# Tuning an antibody Fv against a DUF5615 protein

The starting design was an antibody Fv set against one helix and the neighbouring loops of a DUF5615 domain-containing protein from Nostocales. All structures and binding changes described here were computed, not measured at the bench.

Target: MARLLADEQFPRHAVELLRTFGHDVLTIQEAGKAGISDDMVLDFATLENRAVLTINRRDFFKLHKIKPDHAGIIACKDDLVWNRLATNINTVIFPESTLTGKVFRVNRFSSTTA

Starting design: VH: QVQLQESGPGLVKPSETLSLTCTVSGFLIIGHLLHWVRQAPGKGLEWLGVITPSGISAYNTPFTSRLTISVDTSKNQFSLKLSSVTAADTAVYYCARSKPRSFAHWGQGTLVTVSS VL: EIVLTQSPDFQSVTPKEKVTITCRASQSVSTNVHWYQQKPDQSPKLLIKHTSKLESGIPSRFSGSGSGTDFTLTINSLEAEDAATYYCQQKRGTHWTFGQGTKLEIK

Predicted structure:
């Protein structure tokens, strides 16, 4: 079970699927933080001890270089197949004992068994 | 070398504001979580609060109405203001950096006494 | 609020013996417990992070274990310089908290 923070653009249906997998997912909207910058999203997630879930990969890669002491970044390609997206996130974080300071890239897979 | 150094008055009168500065070298504060922790004489460690590079702060519950932590990136410094102090606020005050959950780097500490 | 309760508060110990200090959290903190050593008139020094990960430069006689609510710091063969006060610390959610401390003295 991971503690995650979904940024504002992350698909809500994928959030609900991740919750059914047992993850503790908070969204920026639920935290009352809609409209804050990616810089503040990363800092808020770090204070909440949550890895960031984002489809806005480029900005968070840049932030990682500047501020490596975060609780994790899960940078996803936009994928309208919500079950595939949620399953792929689960696959990349499953082997990890901690997400702290790490960046994960989640791509679309046509070969993923679903 | 990473170093943190507390500075400020060692004596503060009751009801006034305790003000301390932490000067940092060996790293830029813009990239890190920065904290104040205190220790009353003969007592344990007490976390006061944290500030993030983007200016988001979180304070320990008893201090939410009295504590302000701020950052000055141009001087590579961050500060503490604790208002309406009493003798119970007499302590050694430490600044520290977390990474992100443990405190790997500490200042040497400065004793602040609240007395008339 | 998560309260960390250490045991014992104080222990008089003999060099070369094994010493165990416990930290109990009032709620599960998973593996988010860290241990510090503090000698008189000095700043705390990080020993172990994330329950069991030894900080660089810390002697291997120090080890940590536990999960959930129950955590242990172990000193396998105590040395005279290990006389100090030891603190556990947790971070879950937005707050950092410390245990009340365990003081070790050499007999």
């Amino acid at each position: 079970m991971a503690r995650l923070l979904a940024d504002e653009q992350f698909p809500r249906h994928a959030v609900e699927l991740l919750r059914t997998f047992g993850h503790d997912v908070l969204t920026i909207q639920e935290a009352g933080k809609a409209g804050i910058s990616d810089d503040m999203v990363l800092d808020f997630a770090t204070l909440e001890n949550r890895a960031v879930l984002t489809i806005n990969r480029r900005d968070f890669f840049k932030l990682h270089k500047i501020k490596p002491d975060h609780a994790g970044i899960i940078a996803c390609k936009d994928d309208l197949v919500w079950n595939r997206l949620a399953t792929n996130i689960n696959t990349v974080i499953f082997p990890e004992s901690t997400l702290t300071g790490k960046v994960f890239r989640v791509n679309r897979f046509s070969s993923t068994t679903a | 070398q990473v170093q943190l150094q507390e500075s400020g008055p060692g004596l503060v009168k009751p009801s006034e504001t305790l003000s301390l500065t932490c000067t940092v070298s060996g790293f830029l504060i813009i990239g890190h979580l920065l904290h104040w922790v205190r220790q009353a004489p003969g007592k344990g460690l007490e976390w006061l609060g944290v500030i993030t590079p983007s200016g988001i702060s979180a304070y320990n519950t008893p201090f939410t109405s009295r504590l302000t932590i701020s950052v000055d990136t141009s001087k590579n410094q961050f500060s503490l203001k604790l208002s309406s102090v009493t003798a119970a606020d007499t302590a050694v005050y430490y600044c520290a950096r977390s990474k992100p959950r443990s405190f790997a780097h500490w200042g040497q500490g400065t004793l602040v006494t609240v007395s008339s | 609020e998560i309260v960390l309760t250490q045991s014992p508060d104080f222990q008089s110990v003999t060099p070369k013996e094994k010493v165990t200090i416990t930290c109990r959290a009032s709620q599960s903190v998973s593996t988010n417990v860290h241990w510090y050593q503090q000698k008189p008139d000095q700043s705390p020094k990080l020993l172990i992070k994330h329950t069991s990960k030894l900080e660089s430069g810390i002697p291997s006689r120090f080890s940590g274990s536990g999960s959930g609510t129950d955590f242990t710091l172990t000193i396998n063969s105590l040395e005279a310089e290990d006389a100090a006060t030891y603190y556990c610390q947790q971070k879950r959610g937005t707050h950092w908290t410390f245990g009340q401390g365990t003081k070790l003295e050499i007999k």

Binder residues are marked VH or VL and numbered sequentially along each chain; unmarked residues belong to the target.

CDR-H2 lay along the helix, with VH Thr52 and VH Ser54 hydrogen-bonding to Asp43, while side chains from both VH and VL surrounded Leu47. CDR-H3 reached the loop residues Asn49, Asp69 and Thr100, and CDR-L3 approached Arg3 on a strand.

## 1. VH position 50

The first variant put leucine in place of VH Val50, which rested against Leu47. The modelled interaction got much weaker, and the starting design remained the running best. Leucine still touched Leu47, but VL Trp96 lost that residue and VH Leu33 lost Thr46. Although CDR-L3 made new contacts, the extra bulk probably disturbed a snug fit around the helix.

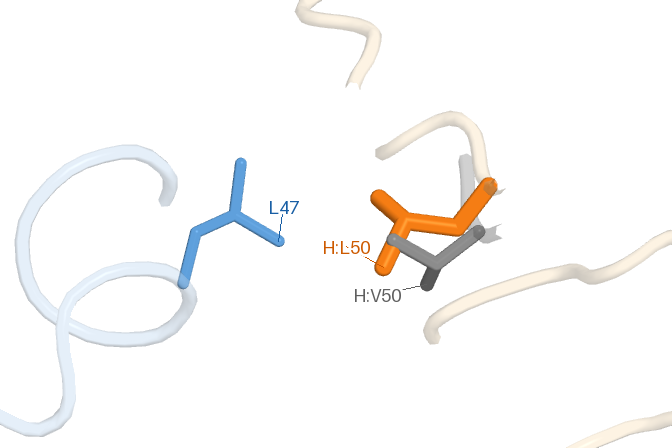
Leucine (orange) in place of VH Val50 (gray), with the target's Leu47 (blue). Only one of the repeated predictions is pictured each time, with dashes for its possible hydrogen bonds; a bond that most other predictions lack is treated as absent in the text.

## 2. VH position 31

Proline was tried in place of VH Gly31, a CDR-H1 residue that grazed Ile66 and Lys67. This was predicted to impair binding and was dropped. The proline lay against Lys67 and VH Leu33 reached Leu47, so the contacts did not explain the loss. The loop may have needed glycine's backbone freedom.

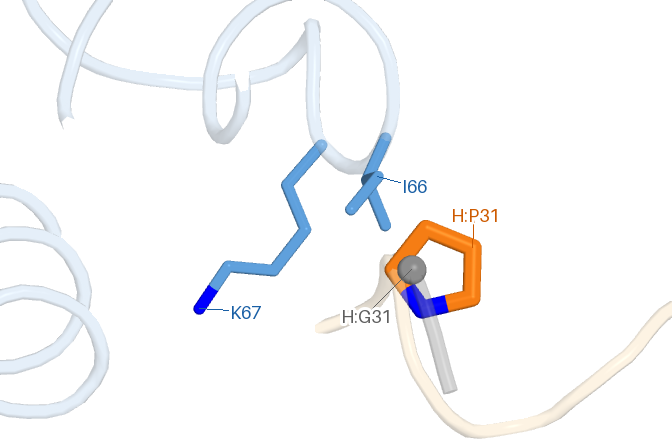
Proline in place of VH Gly31, with Ile66 and Lys67.

## 3. VH position 54

Isoleucine went in place of VH Ser54, which touched Met40 and hydrogen-bonded to Asp43 through both backbone and side chain. Predicted binding fell sharply, so serine stayed. The variant could not be placed reliably on the target, leaving its contacts unknown. Trading a small hydroxyl for a bulky hydrocarbon plausibly deprived the Asp43 carboxylate of a partner.

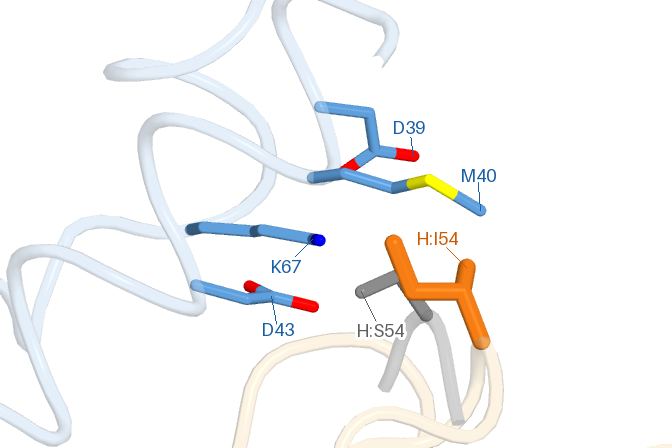
Isoleucine in place of VH Ser54, with Asp39, Met40, Asp43 and Lys67.

## 4. VH position 56 and VL position 51

This variant had leucine in place of VH Ile56, which covered Met40, Phe44 and Leu47, and alanine in place of VL Thr51, which had no consistent target contact. The modelled interaction was about the same, and neither mutation was kept. Leucine exchanged Leu47 for Asp43 but retained the other two partners, probably preserving similar hydrophobic cover. Alanine found no stable partner either.

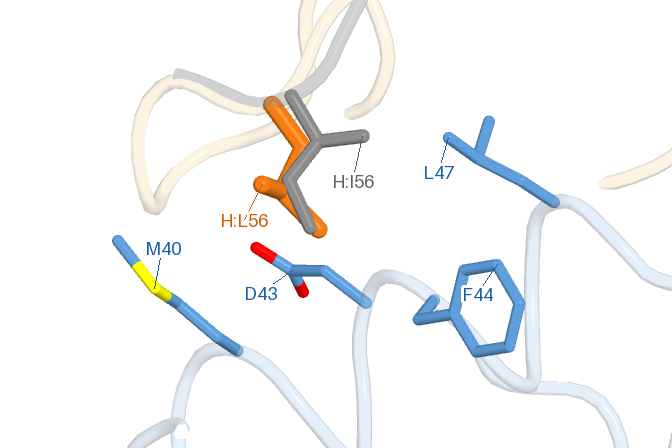
Leucine in place of VH Ile56, with Met40, Asp43, Phe44 and Leu47.

## 5. VL position 91

In CDR-L3, phenylalanine stood in place of VL Lys91, which hydrogen-bonded to the backbone of Leu47. The modelled interaction weakened, and lysine was retained. The ring only brushed Asn49, and despite new contacts from VL Thr94, others disappeared, including that of VL Trp96 with Leu47. A likely cause was that phenylalanine's side chain cannot donate a hydrogen bond to a carbonyl near the helix end.

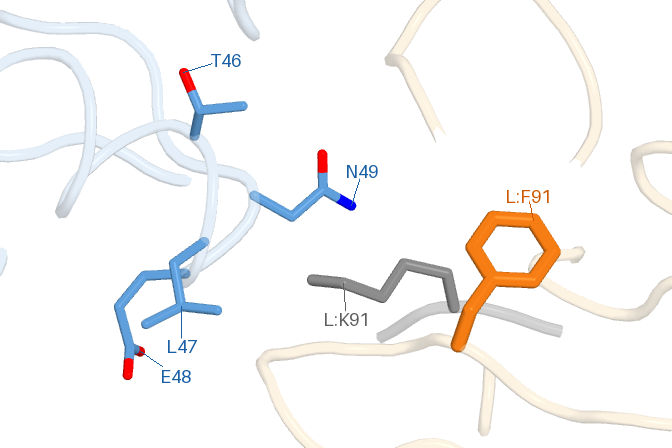
Phenylalanine in place of VL Lys91, with Thr46, Leu47, Glu48 and Asn49.

## 6. VL positions 92 and 93

Histidine in place of VL Arg92 was paired with arginine in place of VL Gly93. The old arginine sat near the similarly charged Arg3, while the glycine skimmed Leu47 and Asn49. The pair was predicted to improve binding and became the running best. The backbone of VL His92 hydrogen-bonded to Arg3 and Asn49, and VL Arg93 leaned against Arg3. These contacts may have helped, although a positive charge still lay near Arg3 and neither mutation could be credited alone.

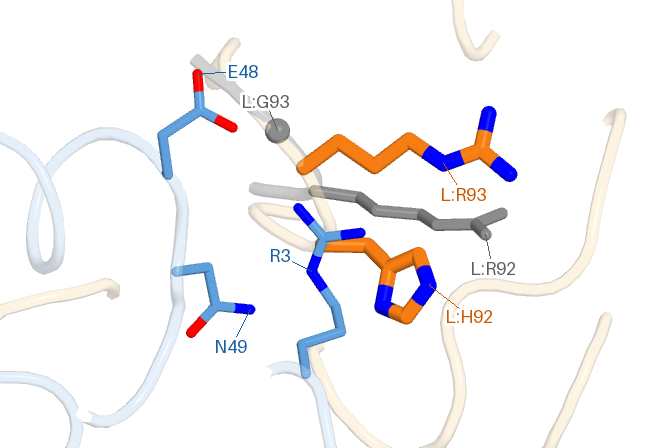
Histidine in place of VL Arg92 and arginine in place of VL Gly93, with Arg3, Glu48 and Asn49.

## 7. VH position 101

Next came tyrosine in place of VH Arg101, a CDR-H3 residue hydrogen-bonded to Asn49 and Thr100. The modelled interaction got stronger, and tyrosine was carried forward. It lay against Thr46 and Asn49 and hydrogen-bonded to the Thr46 backbone, though VH Val50 lost touch with Leu47. A rigid ring tipped with a hydroxyl seemed to suit this spot by supplying packing and a polar bond together.

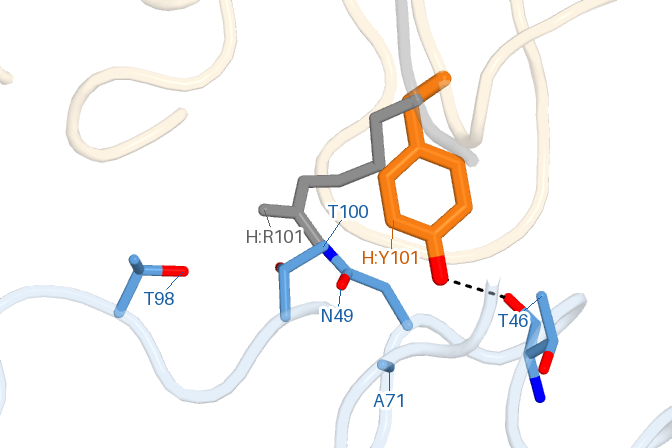
Tyrosine in place of VH Arg101, with Thr46, Asn49, Ala71 and Thr100.

## 8. VH position 54

Threonine was put in place of VH Ser54, which now touched Asp39 and Met40 while bonding to Asp43. Predicted binding hardly moved, so serine remained. Threonine kept those contacts, including both hydrogen bonds. Since it branches like isoleucine, its tolerance suggested that a hydroxyl and modest size mattered more here than branching.

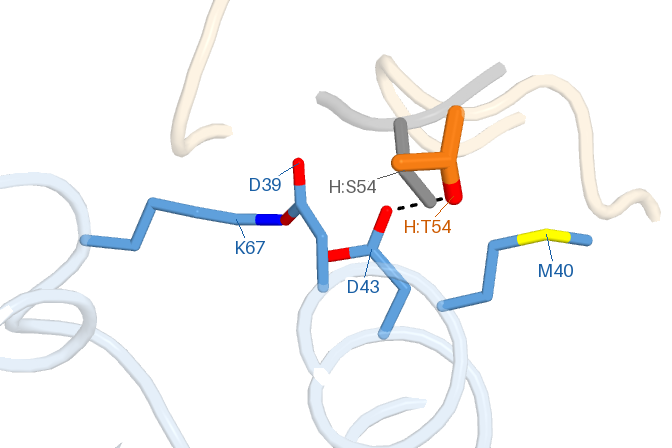
Threonine in place of VH Ser54, with Asp39, Met40, Asp43 and Lys67.

## 9. VH position 52

This variant carried asparagine in place of VH Thr52, which hydrogen-bonded to Asp43 and nestled against both it and Leu47. The mutation was predicted to impair binding and was set aside. Asparagine kept only Leu47, while VH Ser54 and VH Ile56 both lost Met40. Polarity alone apparently fell short: the longer amide probably could not reproduce the hydroxyl's geometry.

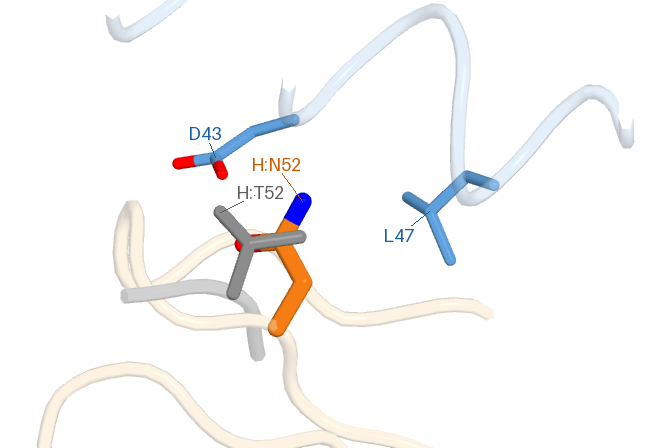
Asparagine in place of VH Thr52, with Asp43 and Leu47.

## 10. VH positions 33 and 56

Glutamine went in place of VH Leu33, by now only grazing Thr46, and threonine in place of VH Ile56, which covered Met40, Phe44 and Leu47. The modelled interaction got weaker, and both were discarded. Glutamine made only faint contact with Thr46 and Leu47, as did threonine with Met40 and Leu47. Lost hydrophobic cover was a plausible cause, but the two effects were not separated.

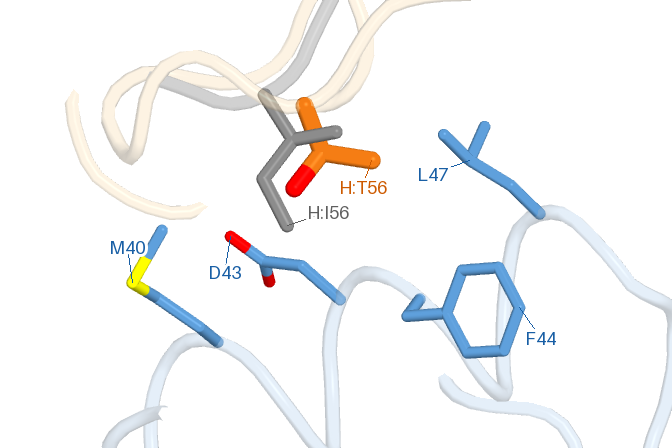
Threonine in place of VH Ile56, with Met40, Asp43, Phe44 and Leu47.

## 11. VH position 100

Phenylalanine was tried in place of VH Pro100, which touched Asp69 and Thr100. Predicted binding improved, making this the running best. The new residue spanned Pro68, Asp69, Thr100 and Gly101, and its backbone hydrogen-bonded to Asp69. Next door, VH Tyr101 gained Ala71 and Thr100. The benefit probably came from a broad ring bridging two target loops, perhaps aided by the backbone NH that proline lacks.

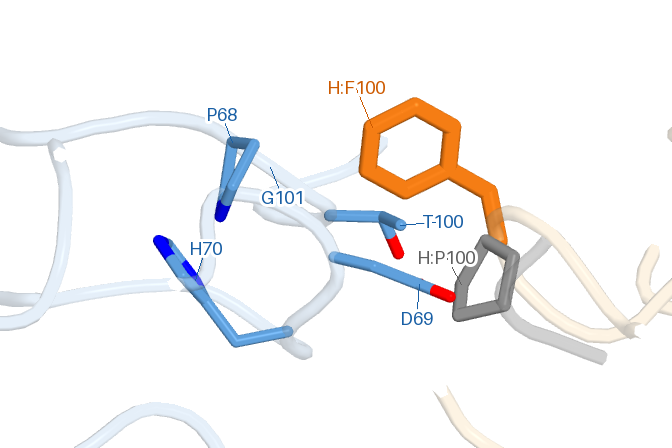
Phenylalanine in place of VH Pro100, with the target's Pro68, Asp69, Thr100 and Gly101.

## 12. VL positions 92 and 93

Tyrosine in place of VL His92 came with glycine in place of VL Arg93. The histidine's backbone had bonded to Asn49, and the arginine had rested on Arg3. The modelled interaction held roughly steady, and the running best stood. Tyrosine touched Arg3 and made backbone hydrogen bonds to it and Asn49, perhaps offsetting the packing lost with glycine.

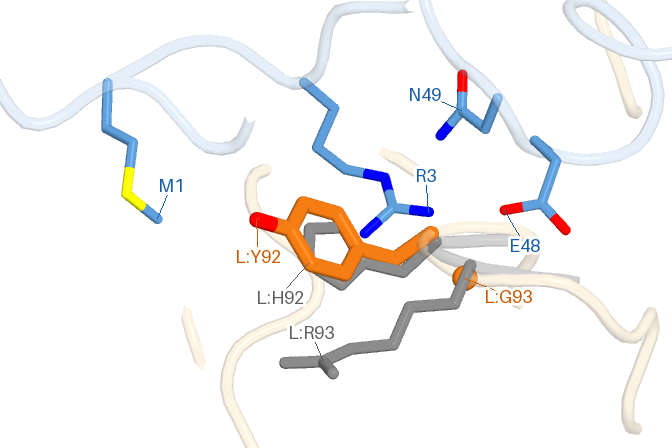
Tyrosine in place of VL His92 and glycine in place of VL Arg93, with Arg3, Glu48 and Asn49.

## 13. VH position 56 and VL position 93

Leucine in place of VH Ile56, over Met40, Phe44 and Leu47, was combined with glycine in place of VL Arg93, beside Arg3. Predicted binding was essentially unchanged, and neither was adopted. Leucine again swapped Leu47 for Asp43, while glycine scarcely reached the target. VL Arg93 thus looked dispensable, possibly because charge repulsion cancelled the value of its packing.

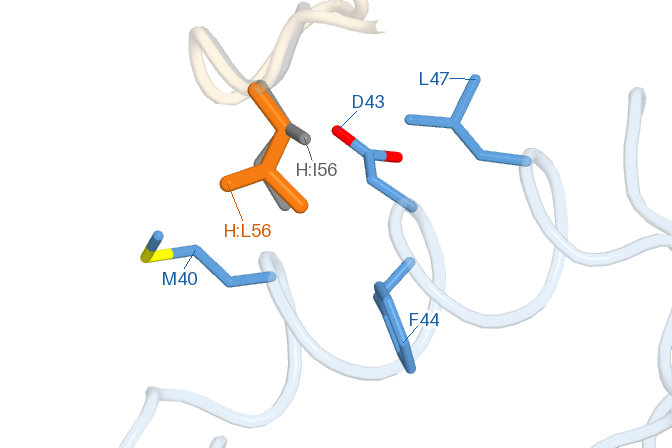
Leucine in place of VH Ile56, with Met40, Asp43, Phe44 and Leu47.

## 14. VH position 100

Valine stood in place of VH Phe100, which spanned Pro68, Asp69, Thr100 and Gly101. This weakened the modelled interaction, so phenylalanine stayed. Valine kept the backbone bond to Asp69 but packed only against Thr100, and VH Tyr101 lost Ala71 and Thr100. The backbone bond therefore seemed insufficient without the ring's larger surface.

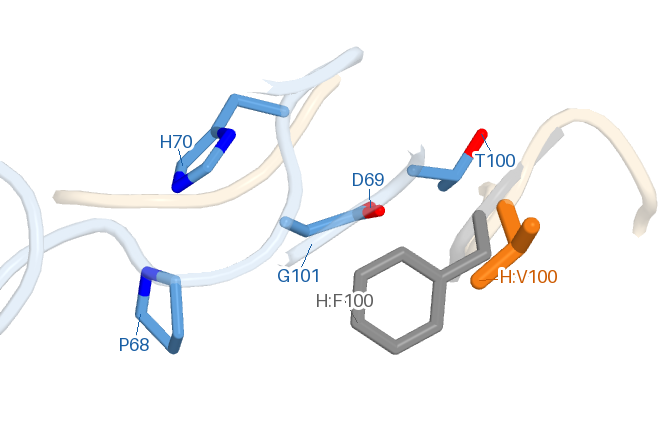
Valine in place of VH Phe100, with the target's Pro68, Asp69, Thr100 and Gly101.

## 15. VH position 100 and VL position 96

Lysine went in place of the loop-bridging VH Phe100, and methionine in place of VL Trp96, which touched Leu47. Together they were predicted to impair binding and were not kept. Like valine, lysine retained only Thr100 and the backbone bond to Asp69, while methionine made no lasting contact. Flexible chains probably substituted poorly for flat rings, though either mutation could have been responsible.

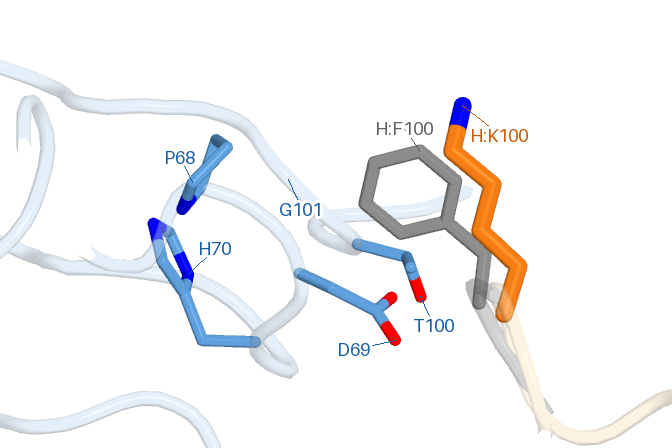
Lysine in place of VH Phe100, with the target's Pro68, Asp69, Thr100 and Gly101.

## 16. VH position 56

Leucine was tested alone in place of VH Ile56, which still covered Met40, Phe44 and Leu47. The modelled interaction showed no clear change, and isoleucine remained. Leucine contacted Met40, Asp43 and Phe44, suggesting that this helix face accepted either hydrophobic shape.

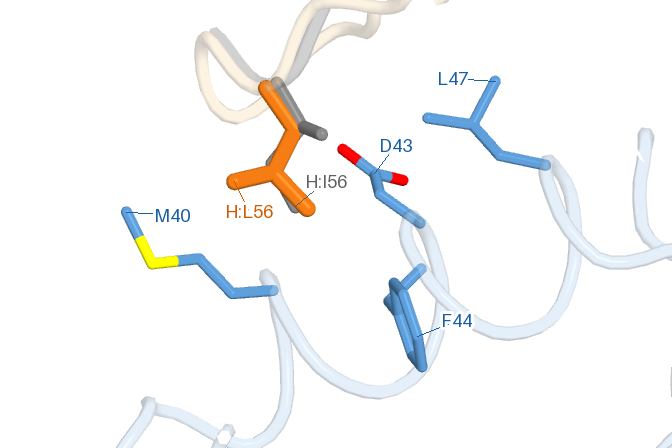
Leucine in place of VH Ile56, with Met40, Asp43, Phe44 and Leu47.

## The resulting design and what the target wants

The overall best was variant 11, carrying VH Phe100, VH Tyr101, VL His92 and VL Arg93. Its interface was confidently modelled, and its predicted binding was far stronger than that of the starting design.

Final design: VH: QVQLQESGPGLVKPSETLSLTCTVSGFLIIGHLLHWVRQAPGKGLEWLGVITPSGISAYNTPFTSRLTISVDTSKNQFSLKLSSVTAADTAVYYCARSKFYSFAHWGQGTLVTVSS VL: EIVLTQSPDFQSVTPKEKVTITCRASQSVSTNVHWYQQKPDQSPKLLIKHTSKLESGIPSRFSGSGSGTDFTLTINSLEAEDAATYYCQQKHRTHWTFGQGTKLEIK

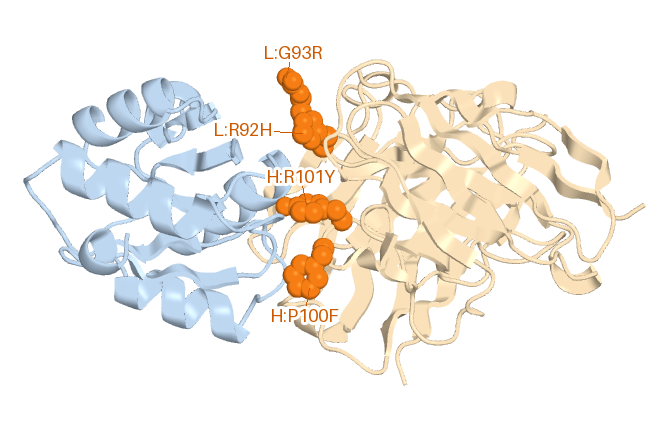
The final complex, with the target pale blue, the binder pale orange and side chains that differ from the start as orange spheres.

Along the helix, the predictions favored small hydroxyl side chains at VH 52 and VH 54 to meet Asp43, and isoleucine or leucine at VH 56 over Met40 and Phe44. Around Leu47, they favored compact valine at VH 50 and hydrogen-bonding lysine at VL 91; VL Trp96 also packed there, but was never changed alone. CDR-H3 did best with aromatics: phenylalanine at VH 100 across two loops, and tyrosine at VH 101 reaching the Thr46 backbone. Near Arg3, histidine or tyrosine served at VL 92, and VL 93 accepted arginine or glycine.

The predictions argued against extra bulk at VH 50, proline at VH 31, giving up the ring at VH 100, and side chains that sacrificed hydrogen bonds to Asp43 or the Leu47 backbone.